Nanobody designs against ribosomal protein L35Ae

The target is the putative ribosomal protein L35Ae from Hexamitinae, or possibly one domain of it.

Target sequence: MNNLFVKGSFVAFKQGMRVNHFGTSLIKINNVATSVEAKYYVGKKVAMVIPKSEKVVYGTITKIHGNNGMVQAKFTSNLSPSFIGNQVRVMLYPQSE

Starting nanobody, numbered sequentially: QVKLQESGGGLVQPGESLTLSCAVSVRSFSAFAFGWYRQAPGKQREMVASILGSWFKSYLDSVKGRFTVSRDNTKNTVKLQMNSLKPEDTAIYYCNAERLRGNYSDEYWGQGTQVTVSS

Predicted complex (target, then binder):
Amino acid sequence: MNNLFVKGSFVAFKQGMRVNHFGTSLIKINNVATSVEAKYYVGKKVAMVIPKSEKVVYGTITKIHGNNGMVQAKFTSNLSPSFIGNQVRVMLYPQSE
Amino acid sequence: QVKLQESGGGLVQPGESLTLSCAVSVRSFSAFAFGWYRQAPGKQREMVASILGSWFKSYLDSVKGRFTVSRDNTKNTVKLQMNSLKPEDTAIYYCNAERLRGNYSDEYWGQGTQVTVSS
């Protein structure tokens, strides 16, 4: 069993106004179905492997999103829309770099 | 086809060190994340170390500061340096590789190598 992180996916950007709004990502965390469950993950770090380059991009979960277990995250750089669907790792514990 | 072969296990005394090695037979080594798991008798398998990309490493709290995971993209190897070994570290250690694709991943396992720390 994996005890160091949980899996999730990058499912969408937060819907915003007319201005460019790729700065906030919506994450669906596997097996998290309610906002109560999702609140545990606020403040946790996330990581995603960028397709093709295979580099890792990092982010932080900033708040819950809606009532269905989704969360908002900000990554250190804006994600491409082509990354929608990619797996993310949600780190359960603080880690040294 | 992905093949993983662990080596470096053995019997040691408390306080000693071992280095586990995982030889990875793939064409696209850099496309994988790697981890080391262990399973002691009567217990569930647990991840002790993970390496994502070149630098993002994660460790089980009980091994932090004692274990170091690394990968060598030129030799297609993943290593686990285990220092200050304790009887509680006795287990079969497995190398794990994961290729990430959207919400899915392909996962591959080695056959395991026994590490025994005498009590």

All structures and binding outcomes here are model predictions, not measurements.

The first design changes leucine 100 to arginine and asparagine 103 to phenylalanine in the binder's CDR3. Leu100 rests against target Val49, while Asn103 hydrogen-bonds to target Ser9 and the Gly85 backbone. The design comes out behind in the prediction, and its placement is uncertain. Phenylalanine cannot make a side-chain hydrogen bond, which may contribute.

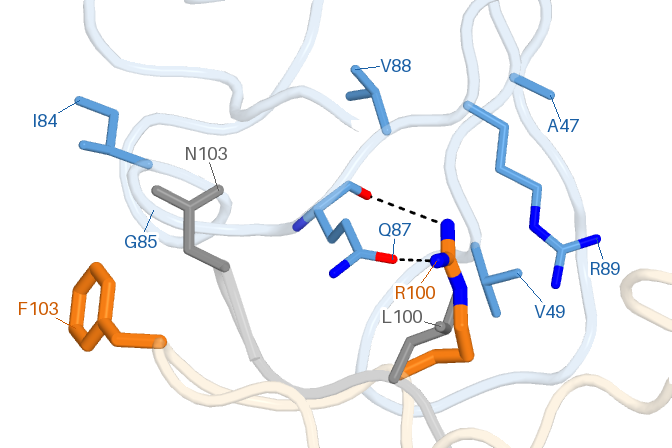
Leucine 100 to arginine and asparagine 103 to phenylalanine near target Val49, Gly85 and Gln87, with old side chains gray, new ones orange and target residues blue. Each close-up shows one of several predicted models, with close polar atoms joined by dashes; the text goes by what most predictions agree on, which may be fewer bonds.

Glutamate 98 to tryptophan is paired with asparagine 103 to serine. Glu98, also in CDR3, forms salt bridges with target Lys7 and Arg89. Predicted affinity is much lower, with no reliable binding geometry. Replacing the acid between these positive charges with a bulky neutral ring is a likely cost, and serine may fall short of Asn103's partners.

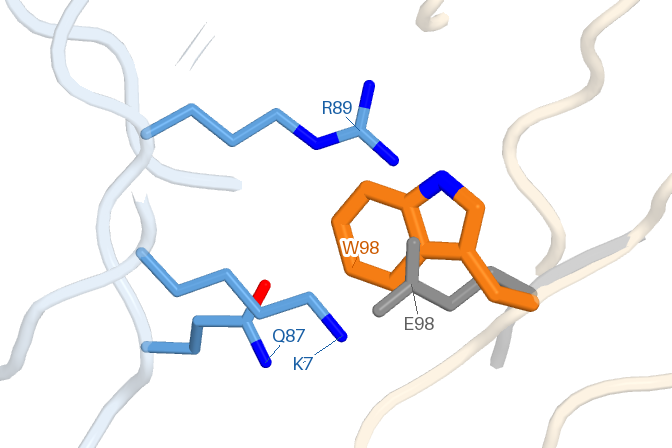
Glutamate 98 to tryptophan, overlaid on the parent pose beside target Lys7, Gln87 and Arg89.

Another design combines alanine 33 to asparagine, serine 58 to methionine and glycine 102 to arginine. Ala33 in CDR1 grazes target Arg89, Ser58 in CDR2 lies near target Leu4, Met91 and Gln95, and Gly102 bonds backbone to backbone with target Gln87. Predicted binding is greatly reduced. Every side chain grows, so crowding is possible, but the complex is too uncertain to locate it.

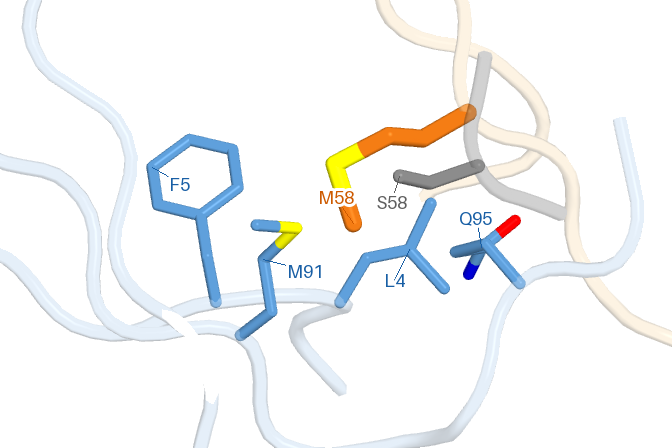
Serine 58 to methionine near target Leu4, Phe5, Met91 and Gln95.

Tyrosine 59 to arginine accompanies leucine 100 to lysine. Tyr59 in CDR2 brushes target Leu4 and Gln95, and Leu100 covers target Val49. The pair is expected to reduce affinity sharply. The model finds no dependable arrangement, leaving the cause open.

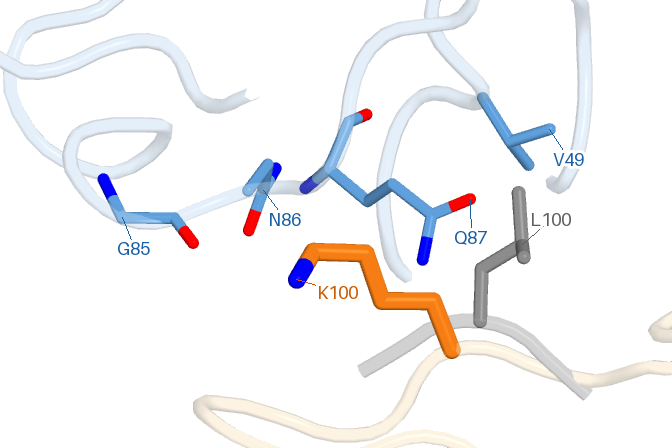
Leucine 100 to lysine, overlaid on the parent pose near target Val49 and Gln87.

Next come serine 50 to glutamate, phenylalanine 56 to valine and tyrosine 104 to glutamine. In CDR2, Ser50 hydrogen-bonds to target Arg89 and Phe56 lies against target Ala47, Tyr58 and Met91, while Tyr104 in CDR3 skims target Gln87. Predicted affinity is lower and the docking is unresolved. Valine is probably too small to cover the ring's hydrophobic patch, though the other substitutions may matter too.

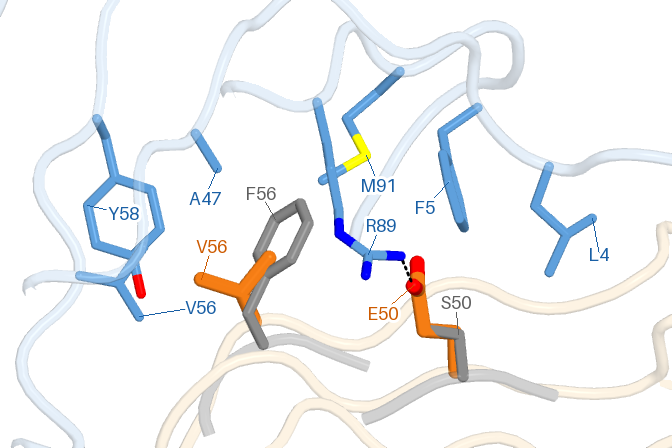
Phenylalanine 56 to valine and serine 50 to glutamate near target Tyr58, Arg89 and Met91.

Glutamate 98 to aspartate is tried with glycine 102 to arginine, at the positions that engage target Lys7 and Arg89 and the Gln87 backbone. This design comes out ahead in the prediction and becomes the parent sequence. Asp98 keeps the salt bridges, and Arg102 hydrogen-bonds to the backbone of target Ser82 and Ile84 while resting on Gly85. That added reach may outweigh binder Met47's lost contact with target Asn2. Arg102 alone therefore seems unlikely to explain its earlier setback.

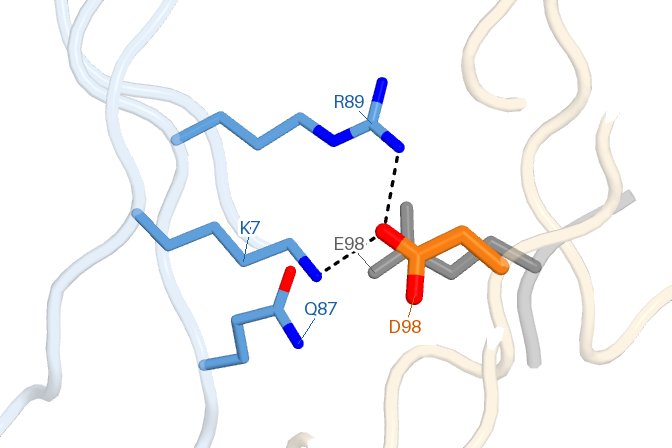
Glutamate 98 to aspartate beside target Lys7, Gln87 and Arg89.

Phenylalanine 56 to leucine is combined with serine 58 to methionine. In the parent sequence, Phe56 covers target Ala47, Tyr58 and Met91, and Ser58 hydrogen-bonds to target Gln95. Predicted binding is reduced. Leu56 reaches only target Tyr58, while Met58 trades the hydrogen bond for contact with target Leu4, Phe5, Met91 and Gln95. The new packing apparently does not compensate.

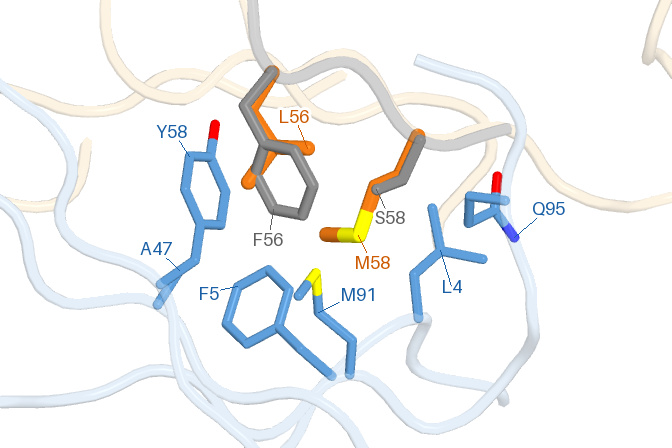
Phenylalanine 56 to leucine and serine 58 to methionine near target Phe5, Tyr58, Met91 and Gln95.

Serine 54 to lysine in CDR2 and serine 105 to glutamate in CDR3 alter residues with no persistent target contact. The design falls behind in the prediction. Neither new side chain finds a partner, and hydrogen bonds from binder Met47 to target Asn3 and binder Ser50 to target Arg89 disappear. Any effect seems indirect.

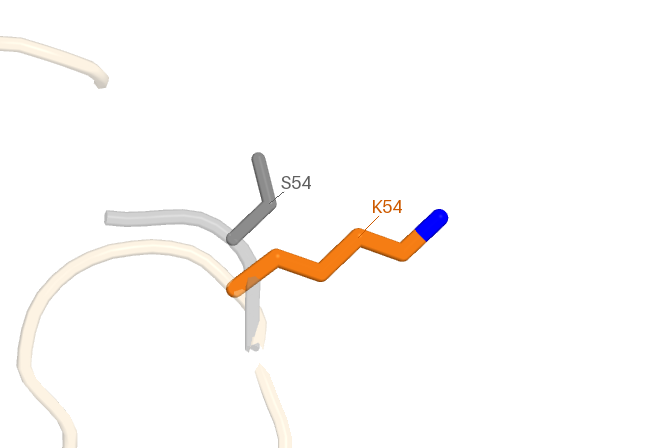
Serine 54 to lysine, with no target residue close enough to draw.

Tryptophan 55 to proline is tested with phenylalanine 56 to leucine. Trp55 only grazes target Glu97, whereas Phe56 sits on the hydrophobic patch. Predicted affinity is far lower, without a trustworthy pose. Proline may distort CDR2, compounding the loss of the aromatic ring.

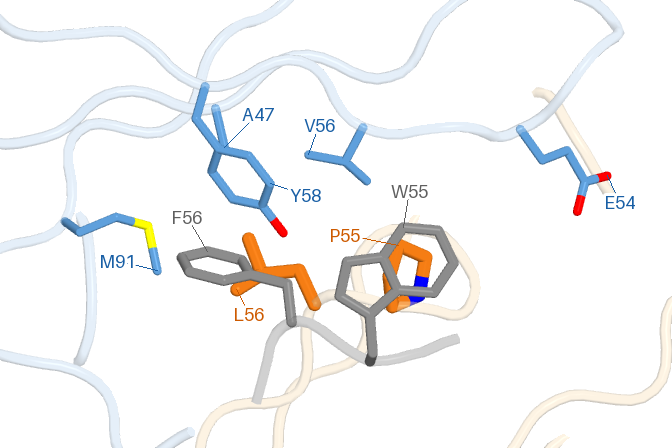
Phenylalanine 56 to leucine and tryptophan 55 to proline near target Val56, Tyr58 and Met91.

The following design changes leucine 52 to threonine and arginine 101 to tyrosine. Leu52 in CDR2 nestles against target Val49, Val56 and Arg89, and Arg101 in CDR3 lightly contacts target Gln87. The substitutions are expected to reduce affinity, and the binder's position is unclear. Small, polar threonine may suit the valines poorly, but its effect is not isolated.

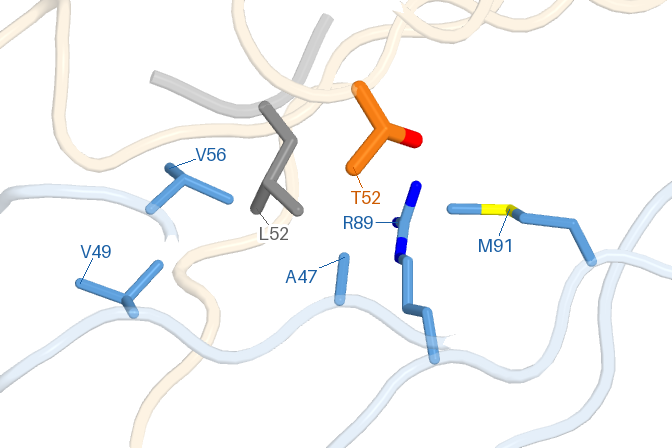
Leucine 52 to threonine near target Val49, Val56 and Arg89.

Tryptophan 55 to glutamate, aspartate 98 to glutamate and tyrosine 104 to proline are made together. Trp55 brushes target Glu97, Asp98 pairs with target Lys7 and Arg89, and Tyr104 now hydrogen-bonds to target Ser9. Predicted binding is improved, and all three are carried forward. Glu98 keeps the salt bridges and adds a hydrogen bond to target Gln87. Glu55 and Pro104 make no lasting contact, but binder Asn103 gains hydrogen bonds to target Ser9, Asn30 and the Gly8 backbone. Proline may hold its neighbor in a useful conformation.

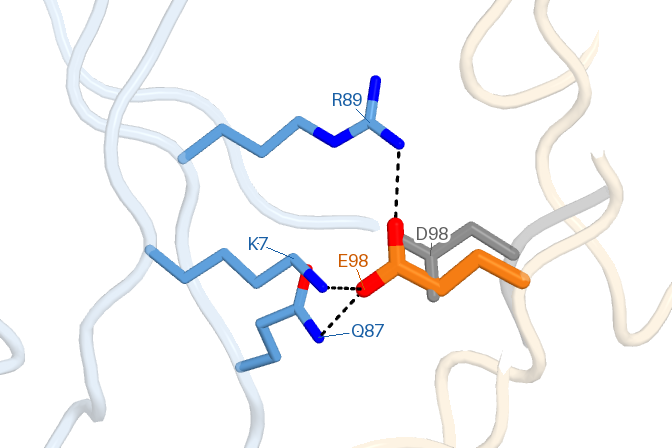
Aspartate 98 to glutamate beside target Lys7, Gln87 and Arg89.

Alanine 33 to aspartate joins glutamate 55 to proline. Ala33 sits at the edge of target Arg89, and Glu55 has no steady partner. The design comes out far behind in the prediction, with no well-defined complex. An acid near arginine looks attractive, but it may lack room, and proline may again disturb CDR2.

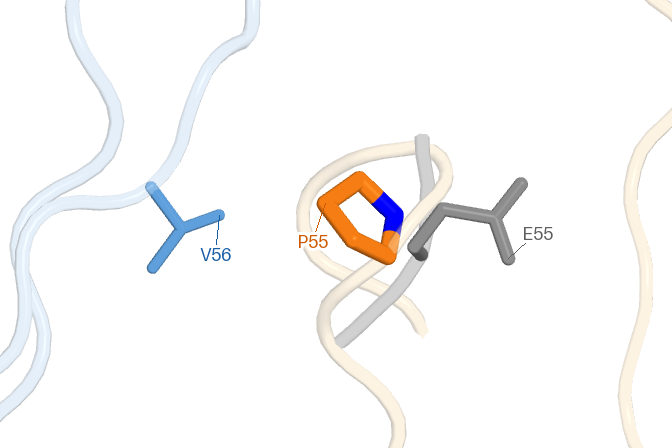
Glutamate 55 to proline near target Val56.

Tyrosine 59 to isoleucine is paired with serine 105 to valine. Tyr59 skims target Leu4, and Ser105 now hydrogen-bonds to target Gln87. Predicted affinity drops steeply, and no convincing placement emerges. Both hydroxyls give way to branched hydrophobic side chains, which may suit these peripheral sites poorly.

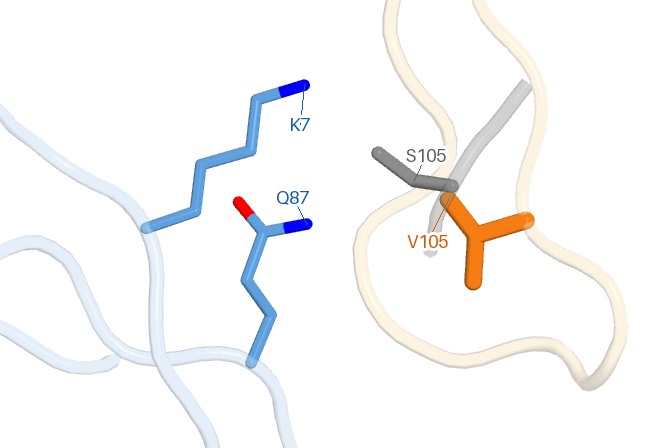
Serine 105 to valine near target Lys7 and Gln87.

Phenylalanine 56 to leucine returns with arginine 102 to proline and serine 105 to threonine. Phe56 covers its patch, Arg102 bonds to the target's Ile84 backbone, and Ser105 to target Gln87. Predicted binding is strongly reduced. The binder shifts, Leu56 misses target Ala47, and Pro102 and Thr105 touch target Gln87 without hydrogen bonding. Binder Asn103 also loses its bonds to target Gly8 and Ser9, suggesting that CDR3 is displaced.

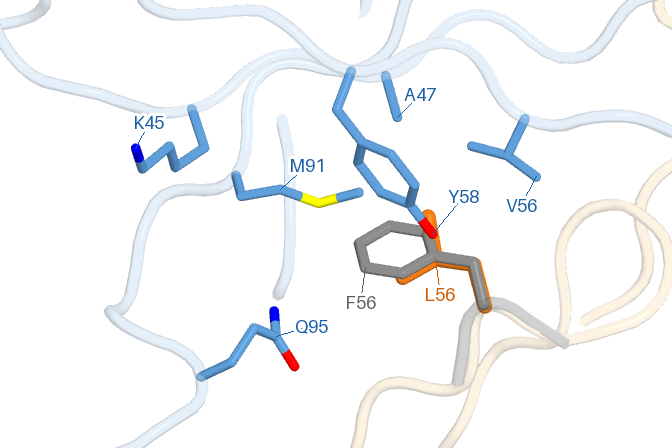
Phenylalanine 56 to leucine near target Ala47, Val56, Tyr58 and Met91.

Serine 54 to lysine is now combined with leucine 100 to arginine. Binder Ser54 has a backbone hydrogen bond with target Glu54, and Leu100 contacts target Val49. Predicted affinity is higher, making this the parent sequence. Lys54 only grazes target Glu54, but Arg100 forms a salt bridge with it, bonds to the target's Ser53 backbone and still covers Val49. Binder Arg101 also settles against target Pro51 and Asn86. Arginine's long stem and charged tip plausibly drive the gain. Both substitutions appeared in earlier losing designs, so context seems to matter.

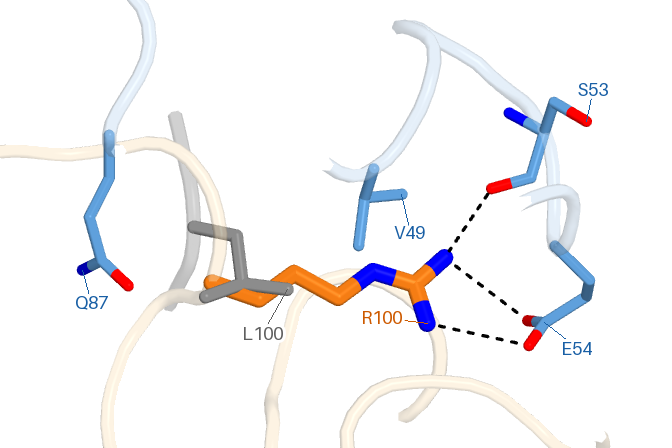
Leucine 100 to arginine near target Val49, Ser53, Glu54 and Gln87.

Leucine 52 to isoleucine comes with arginine 100 to leucine and arginine 101 to tyrosine. Leu52 touches target Val49, Val56 and Arg89, Arg100 engages target Val49, Ser53 and Glu54, and Arg101 contacts target Pro51, Asn86 and the Gln87 backbone. The combination is expected to reduce affinity greatly. Ile52 keeps the same partners, but Leu100 loses the polar bonds, Tyr101 makes only glancing contact, and binder Glu107 loses its salt bridge to target Lys7. The CDR3 changes are the likelier cause.

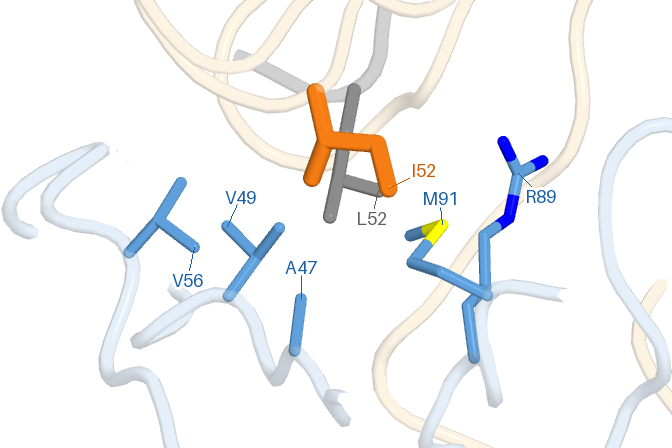
Leucine 52 to isoleucine near target Val49, Val56 and Arg89.

In CDR1, serine 30 to threonine accompanies alanine 33 to asparagine. The original residues lightly touch target Glu54 and Arg89, respectively. The design comes out behind in the prediction. Thr30 leans on target Glu54 and Asn33 brushes target Val49 and Arg89, but binder Arg100 loses its bond to target Ser53. A larger residue at 33 may unsettle that region.

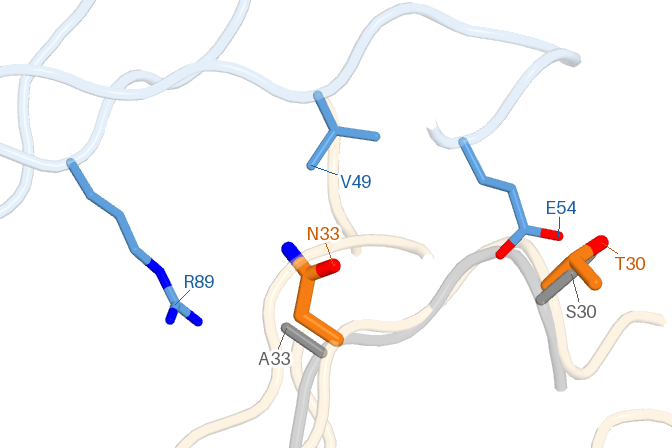
Serine 30 to threonine and alanine 33 to asparagine near target Val49, Glu54 and Arg89.

Glutamate 55 to tyrosine is tried with serine 105 to tyrosine. Glu55 makes no stable contact, and Ser105 grazes target Lys7 and Gln87. Predicted affinity is much lower. Tyr55 lies against target Glu54, while Tyr105 finds no partner. Binder Leu52 loses target Val56 and binder Asn73 its bond to target Glu54, but contacts form elsewhere, so these changes do not clearly explain the size of the drop.

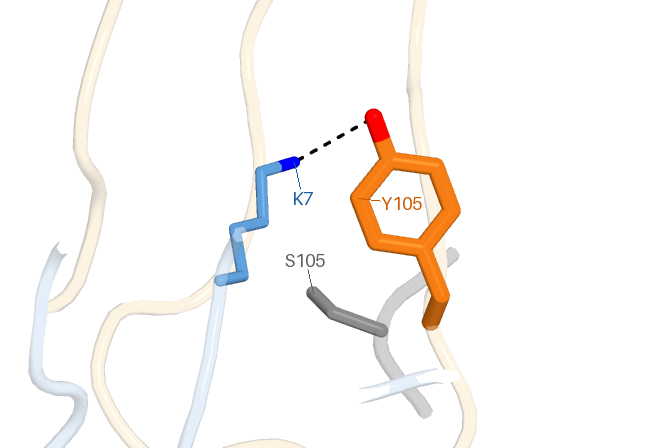
Serine 105 to tyrosine near target Lys7, with the parent binder overlaid on the new pose.

The best design overall differs from the start by Lys54, Glu55, Arg100, Arg102 and Pro104. It comes out far ahead of the start in the prediction, with moderate confidence in its interface.

Final sequence: QVKLQESGGGLVQPGESLTLSCAVSVRSFSAFAFGWYRQAPGKQREMVASILGKEFKSYLDSVKGRFTVSRDNTKNTVKLQMNSLKPEDTAIYYCNAERRRRNPSDEYWGQGTQVTVSS

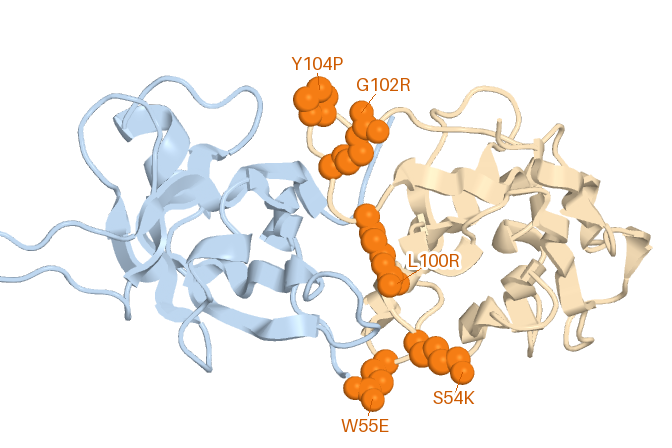
The final complex, with the target pale blue, the binder pale orange and side chains that differ from the start as orange spheres.

The predictions favor a hydrophobic CDR2 beside a charged, hydrogen-bonding CDR3. Binder Phe56 supplies a ring for target Ala47, Val56, Tyr58 and Met91, Leu52 covers target Val49 and Val56, and Ser50 bonds to target Arg89. Position 98 suits an acid facing target Lys7 and Arg89, supported by binder Glu107 at Lys7. Arg100 spans target Val49 to Glu54, Arg101 and Arg102 bond to target Gln87 through their backbones, and Asn103, next to Pro104, reaches target Gly8, Ser9 and Asn30. Framework Tyr37, Arg45, Met47 and Trp109 hold the target's N-terminus.

The predictions argue against a smaller residue at binder position 56, proline at 55, methionine at 58, tyrosine at 101, and replacing Ala33, Tyr59, Asn103 or Ser105. Each was tested only alongside other substitutions, so these preferences remain inferences.